The target was a methyltransferase domain-containing protein from Carboxydocella.

Target sequence: MAAVKSLLLLEPLFQREKVRRVLDYGAGTLRNTRYLLNRGYTVYITDLPAQLEKVAGQARTSGVKGILAVDELEDTSLCLDLVTCNFVFNIIEDEREKQRLLSNVWRNLRPGGLFLLDVAYRRPGSGRNTLTEEEIEARVIPAGFSRVAVICRGQTLTVLFRRVPLVATKMVS

Starting nanobody, numbered sequentially along its chain: QVQLQESGGGLVQPGGSLRLSCAASGTIFKFSPMGWYRQAPGKERELVASITFYDIIMYAESVEGRFTISRDNVKNTLYLQMNSLKPEDTAMYYCRDFDRDSWGQGTQVTVSS

Every structure here, and every gain, loss or tie, is a computational estimate rather than a measurement.

## Design 1: D99N

The nanobody's D99, in CDR3, only brushed the target's A138. Changing it to asparagine left the ranking essentially unchanged. N99 made the same faint contact, suggesting that the negative charge mattered little here. The starting design remained the parent.

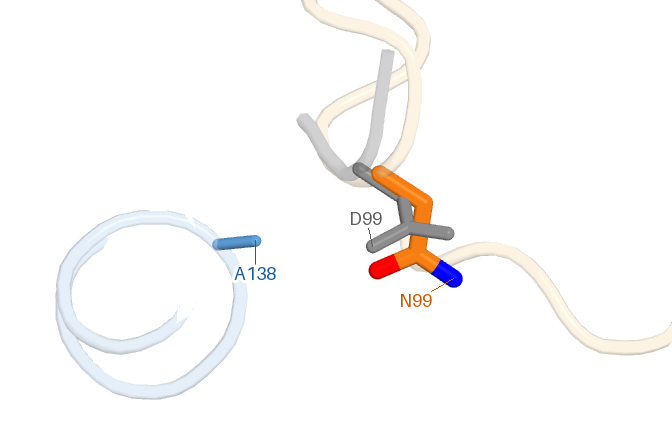
D99N near the target's A138, with the old side chain in gray, the new one in orange and the target's residues in blue. Throughout, dashed lines are the polar contacts of just the one model drawn; the description keeps to bonds found in a majority of the models.

## Design 2: Y54R+Y59W

In CDR2, Y54 lay against the target's E95 and R96, while Y59 made a backbone hydrogen bond with the target's V167 and rested on T169. The double mutant ranked lower than the parent, and the model could not place it reliably. Arginine may have been repelled by R96, or tryptophan may have been too bulky, but the effects could not be separated.

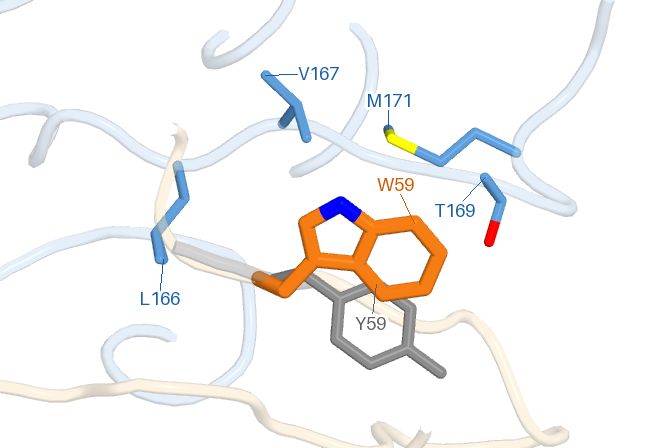
Y59W beside the target's L166, V167, T169 and M171.

## Design 3: Y54L+F98Y

Here Y54, next to the target's E95 and R96, became leucine, and CDR3's F98, which covered the target's A138, I141 and P142, became tyrosine. The pair was computed to be unfavorable, with no dependable binding position. A hydroxyl could be costly to bury in that nonpolar patch, although losing the ring at 54 might also have contributed.

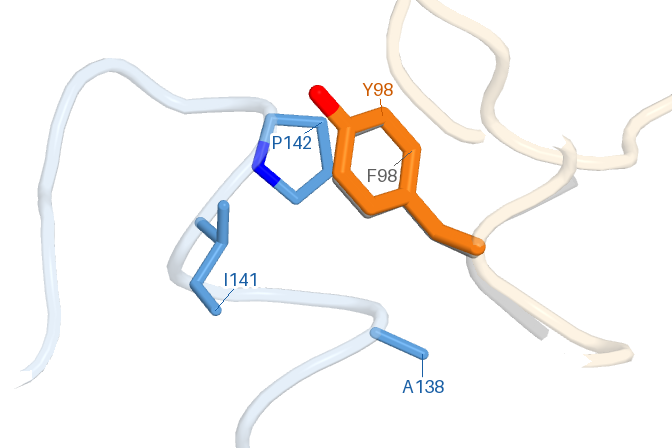
F98Y with the target's A138, I141 and P142.

## Design 4: F53T+I57P

The nanobody's F53 leaned on the target's R139, and I57 shared a backbone hydrogen bond with the target's T169. With threonine and proline in their places, the design was far less likely to bind, by the model, and its placement was uncertain. Proline lacks an amide hydrogen and restricts the backbone, so it may have disrupted the pairing, while threonine offered much less surface than phenylalanine.

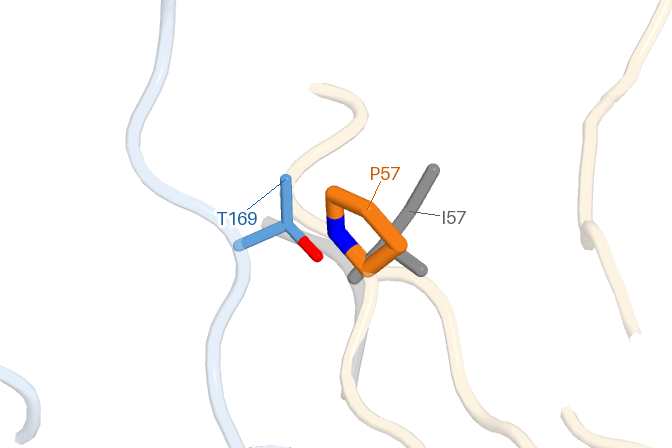
I57P next to the target's T169.

## Design 5: D55V+Y59W

D55 in CDR2 grazed the target's K170, and Y59 paired with the target's V167 and touched T169. Mutating both was predicted to weaken binding greatly, and no trustworthy complex emerged. Y59W had now appeared in two lower-ranking designs, but never alone, so the loss of aspartate remained an equally possible cause.

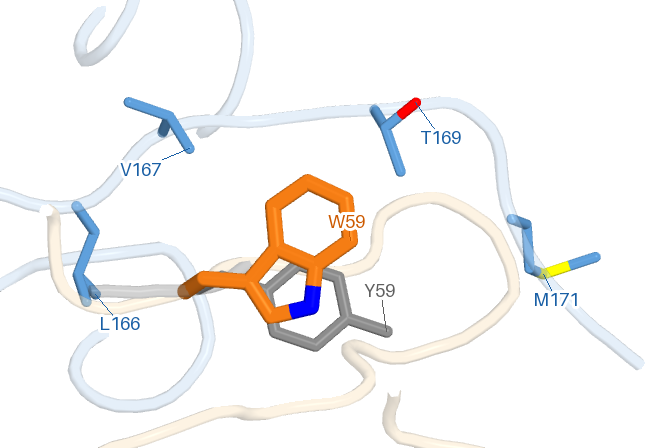
Y59W among the target's L166, V167, T169 and M171.

## Design 6: T52R

The nanobody's T52 hydrogen-bonded to the target's Q99 and sat against Q99, P142 and A143. Arginine here ranked higher, and this design became the parent.

R52 kept contact with P142 and A143 while bonding to the target's S103 and to both the side chain and backbone of Q99. Its length and hydrogen-bond donors probably let it reach polar groups that threonine could not. Nearby, F53 gained contact with the target's E95 and Q99, and I57 with M171.

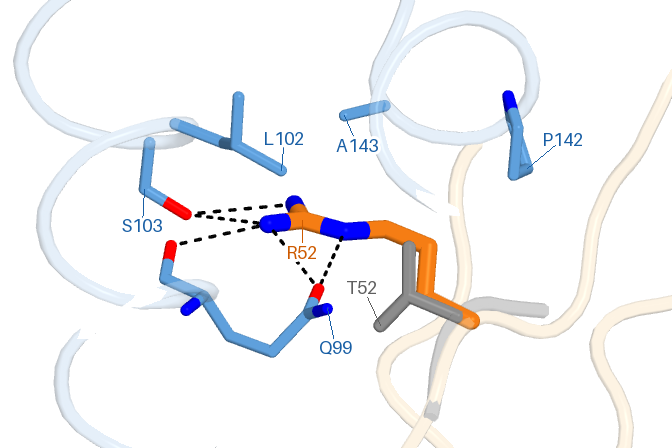
T52R with the target's Q99, S103, P142 and A143.

## Design 7: R52P

Proline then replaced R52, the nanobody's link to the target's Q99 and S103. The mutation was computed to be unfavorable. P52 only skimmed the surface, and although D55 gained a backbone bond with the target's M171, Y54 lost E95 and I56 lost Q99. The missing arginine hydrogen bonds were the likely cost, so R52 stayed.

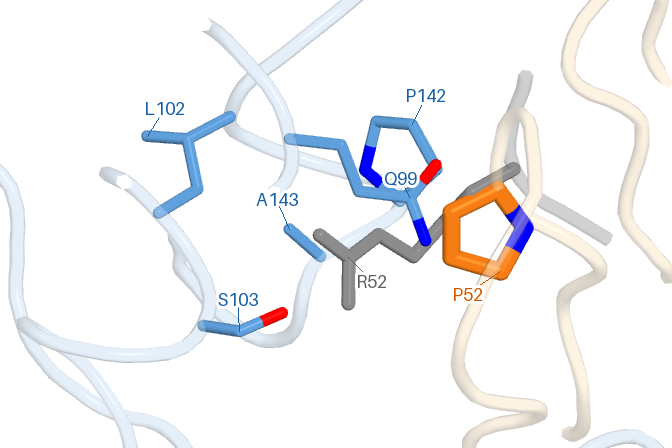
R52P facing the target's Q99, S103, P142 and A143.

## Design 8: D55F

In the parent, D55 had only a glancing contact with the target's M171. Phenylalanine at this position ranked far lower and left the model without a credible complex. So faint a contact did not explain the drop. Aspartate may have supported the CDR2 turn, which would also fit the earlier result with valine.

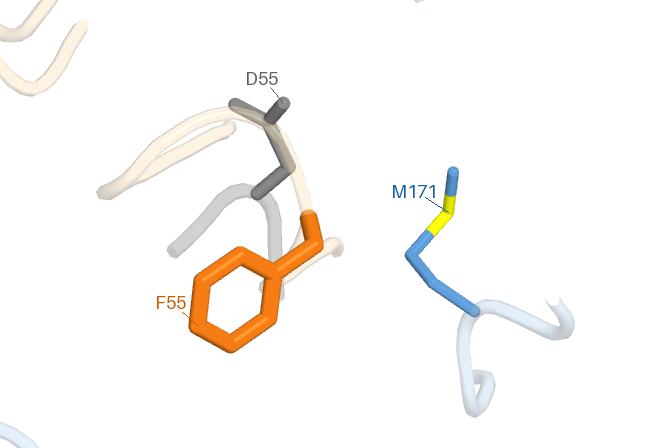
D55F near the target's M171, with the variant laid onto the earlier design's pose.

## Design 9: Y54D+I57K

The nanobody's Y54 lay against the target's E95 and R96, and I57 paired with the backbone of the target's T169 and touched M171. Together, aspartate and lysine were predicted to strengthen binding, and both were carried into the new parent.

D54 settled against the target's Q99, which I56 no longer touched, and F53 gained A138. K57 lost the backbone bond and only brushed the target's V167, A168 and T169. Aspartate might have suited the positive charge of the nearby R96, but the contacts offered no clear explanation, and neither mutation could be credited alone.

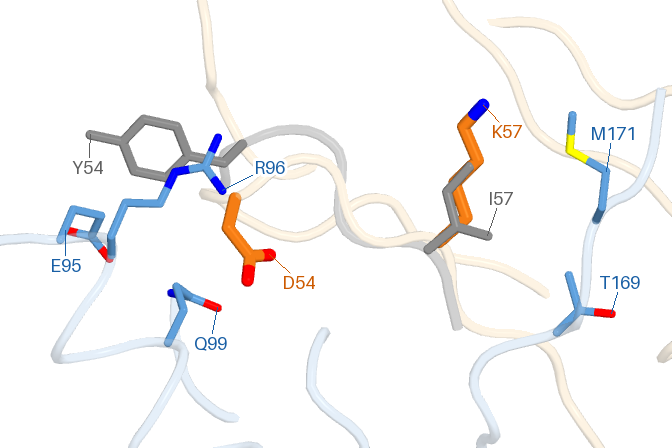
Y54D+I57K with the target's E95, R96, Q99, T169 and M171.

## Design 10: S50M+Y59V

S50 in CDR2 touched the target's P142 and hydrogen-bonded to its backbone, while Y59 paired with the target's V167 and rested on T169. This combination was much less likely to bind, by the model.

V59 preserved the tyrosine's contacts. M50 touched the target's P142 and L166 but lost the hydrogen bond, and the nanobody shifted, separating R52 from Q99 and P142. Methionine crowding a site suited to a small polar residue was a plausible cause, though it was not tested alone.

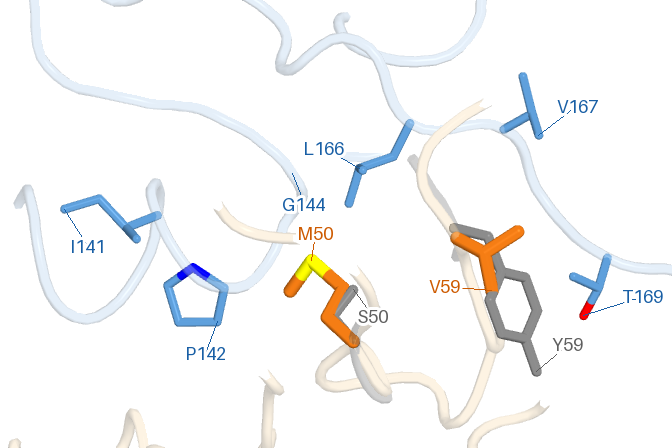
S50M+Y59V near the target's P142, L166, V167 and T169, with the old binder laid onto the new pose.

## Design 11: R52M+M58W

The nanobody's R52 bonded to the target's Q99 and S103, and M58 lay along the target's L166, V167 and A168. The double mutant ranked far below the parent and could not be positioned with confidence. Methionine could not reproduce arginine's hydrogen bonds, and a rigid tryptophan may not have fitted where a flexible chain had.

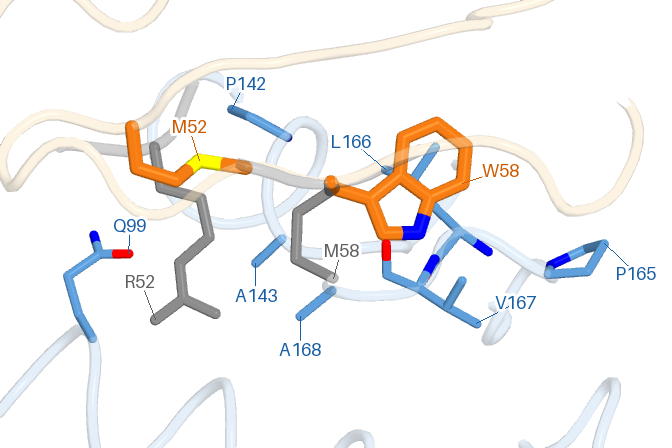
R52M+M58W with the target's Q99, P142, L166, V167 and A168, the variant laid onto the earlier design's pose.

## Design 12: D54S

The parent's D54 rested against the target's Q99. Serine there was predicted to weaken binding. S54 only grazed the target's R96, and F53 traded A138 and R139 for R96. Aspartate therefore seemed useful in its own right, perhaps through its charge or by keeping F53 in place, and it was retained.

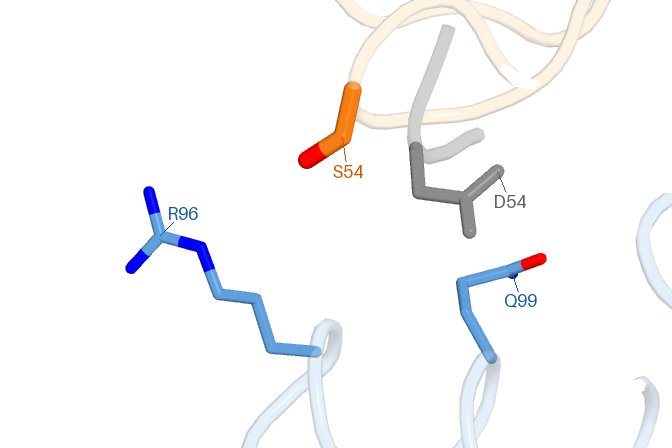
D54S beside the target's R96 and Q99.

## Design 13: R52N+F98H

This design changed both R52, bonded to the target's Q99 and S103, and F98, seated on the target's A138, I141 and P142. It was computed to be strongly unfavorable, with no reliable binding arrangement. Asparagine was probably too short to match arginine's reach, and histidine too polar for the patch. Either could have accounted for the loss.

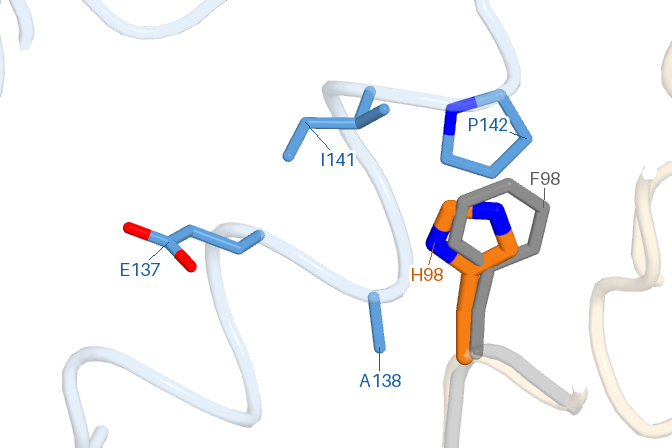
F98H with the target's E137, A138, I141 and P142.

## Design 14: S50N+I51L

The nanobody's S50 bonded to the backbone of the target's P142, which I51 only just reached. Asparagine and leucine at these positions ranked far lower. Both kept the old contacts, but F53 lost the target's A138, and the framework residue E61 lost its backbone bond and contact with the target's P165. Small changes in shape may have spread along the interface, though the local contacts did not explain the size of the drop.

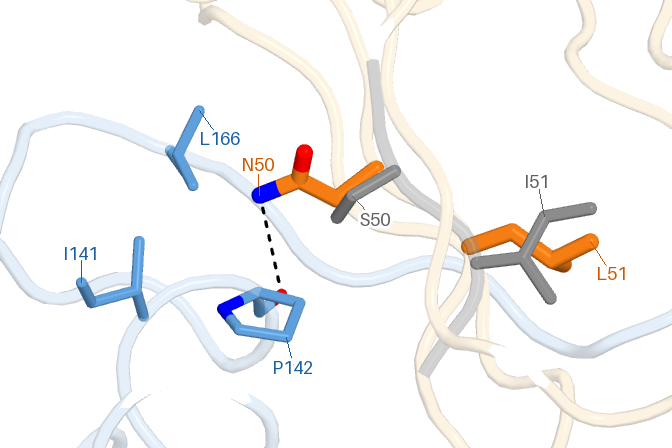
S50N+I51L near the target's I141, P142 and L166.

## Design 15: F98G

Glycine removed the ring with which the nanobody's F98 covered the target's A138, I141 and P142. By the model, binding became far less likely. G98 made a backbone hydrogen bond to the target's R139, but the nanobody shifted: F31 and P33 moved onto the target's Q99, and R52 lost Q99 and P142. This single mutation suggested that the ring anchored the whole orientation.

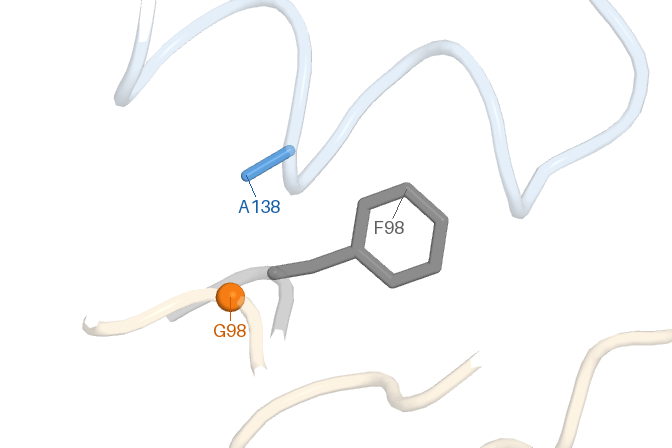
F98G near the target's A138, with the old binder laid onto the new pose.

## Design 16: F31D+Y59R

F31 in CDR1 had no consistent contact with the target, while Y59 paired with the target's V167 and rested on T169. The design ranked higher and became the parent.

D31 likewise stayed clear of the target, and R59 kept the tyrosine's contacts, so the backbone pairing did not need an aromatic side chain. K57 gained a hydrogen bond to the target's T169, while E64 lost V167. Better pairing along this stretch may have helped, but the two mutations' contributions remained unresolved.

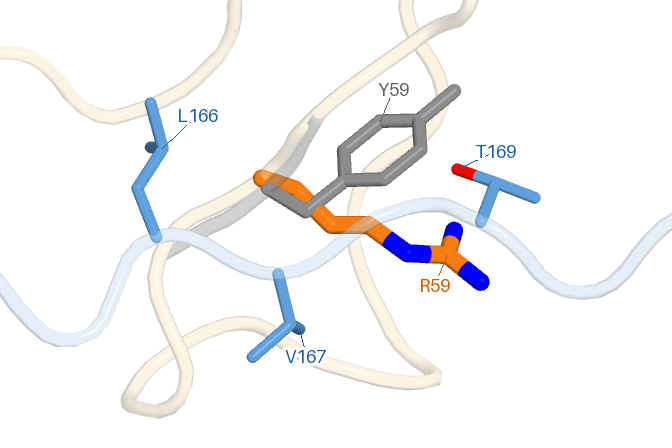
Y59R alongside the target's L166, V167 and T169.

## Design 17: F53D+M58V

The nanobody's F53 touched the target's E95, Q99, A138 and R139, and M58 spanned the target's A143, L166, V167 and A168. Replacing both was predicted to weaken binding sharply, and the model found no convincing placement. Each mutation shrank a broad hydrophobic side chain, and aspartate may also have been repelled by E95.

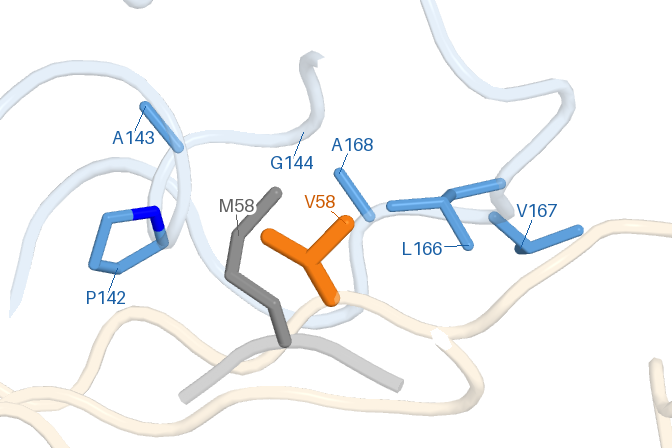
M58V with the target's P142, A143, L166, V167 and A168.

## Design 18: P33N

P33 in CDR1 sat against the target's P142. Asparagine in its place was computed to be highly unfavorable. N33 still touched P142 and added a hydrogen bond to the backbone of the target's A138, but F53 lost A138 and R139, and R52 lost its bond to the backbone of Q99. The new bond apparently did not make up for disturbing those neighbors.

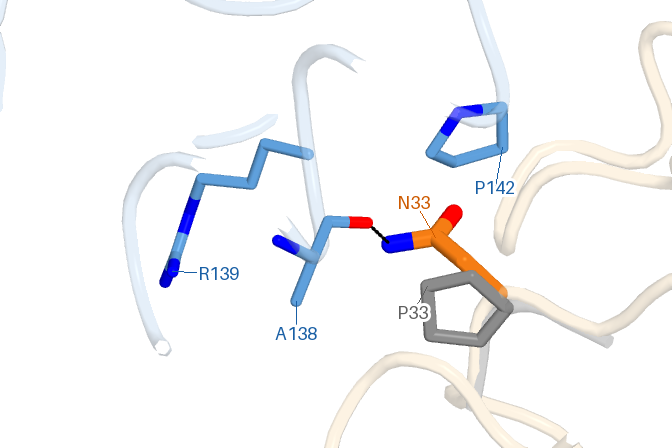
P33N beside the target's A138, R139 and P142.

## The final design

The best overall was design 16, carrying F31D+T52R+Y54D+I57K+Y59R. It ranked far higher than the starting nanobody, and its interface was predicted with confidence.

Final sequence: QVQLQESGGGLVQPGGSLRLSCAASGTIFKDSPMGWYRQAPGKERELVASIRFDDIKMRAESVEGRFTISRDNVKNTLYLQMNSLKPEDTAMYYCRDFDRDSWGQGTQVTVSS

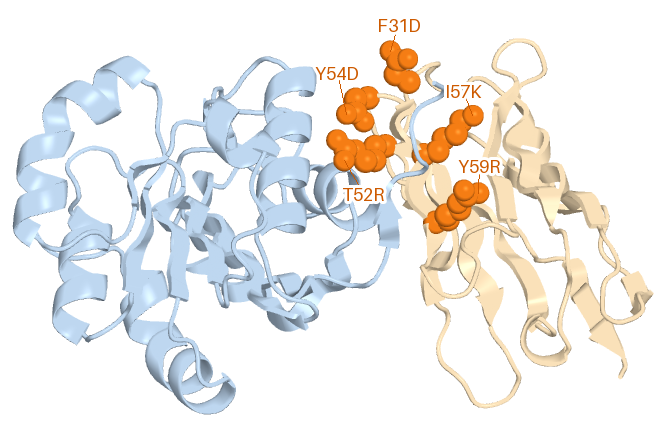
The whole final complex, with the target in pale blue, the nanobody in pale orange and the side chains that differ from the start as orange spheres.

## What the predictions favored

On the target's helical surface around P142, the predictions favored a close fit from the nanobody's P33, a small hydrogen-bonding S50, and the nonpolar ring of F98 over A138, I141 and P142. Toward the target's Q99 and S103, they favored the long hydrogen-bond donor R52, followed by the aromatic F53 and by aspartate rather than serine at 54.

Along the target's P165 to T169, the best design paired backbones through K57, R59 and E61, with the flexible, hydrophobic M58 and the framework's L47 against the target's L166. Charged side chains were accommodated at 57 and 59.

The clearest things to avoid were removing the ring at 98, putting proline at 52 or asparagine at 33, and placing phenylalanine at 55. Larger residues at 50, proline at 57, tryptophan at 59 and replacements for F53 or M58 also ranked lower, though only in combinations. Overall, the predictions favored new contacts that left the existing anchors in place.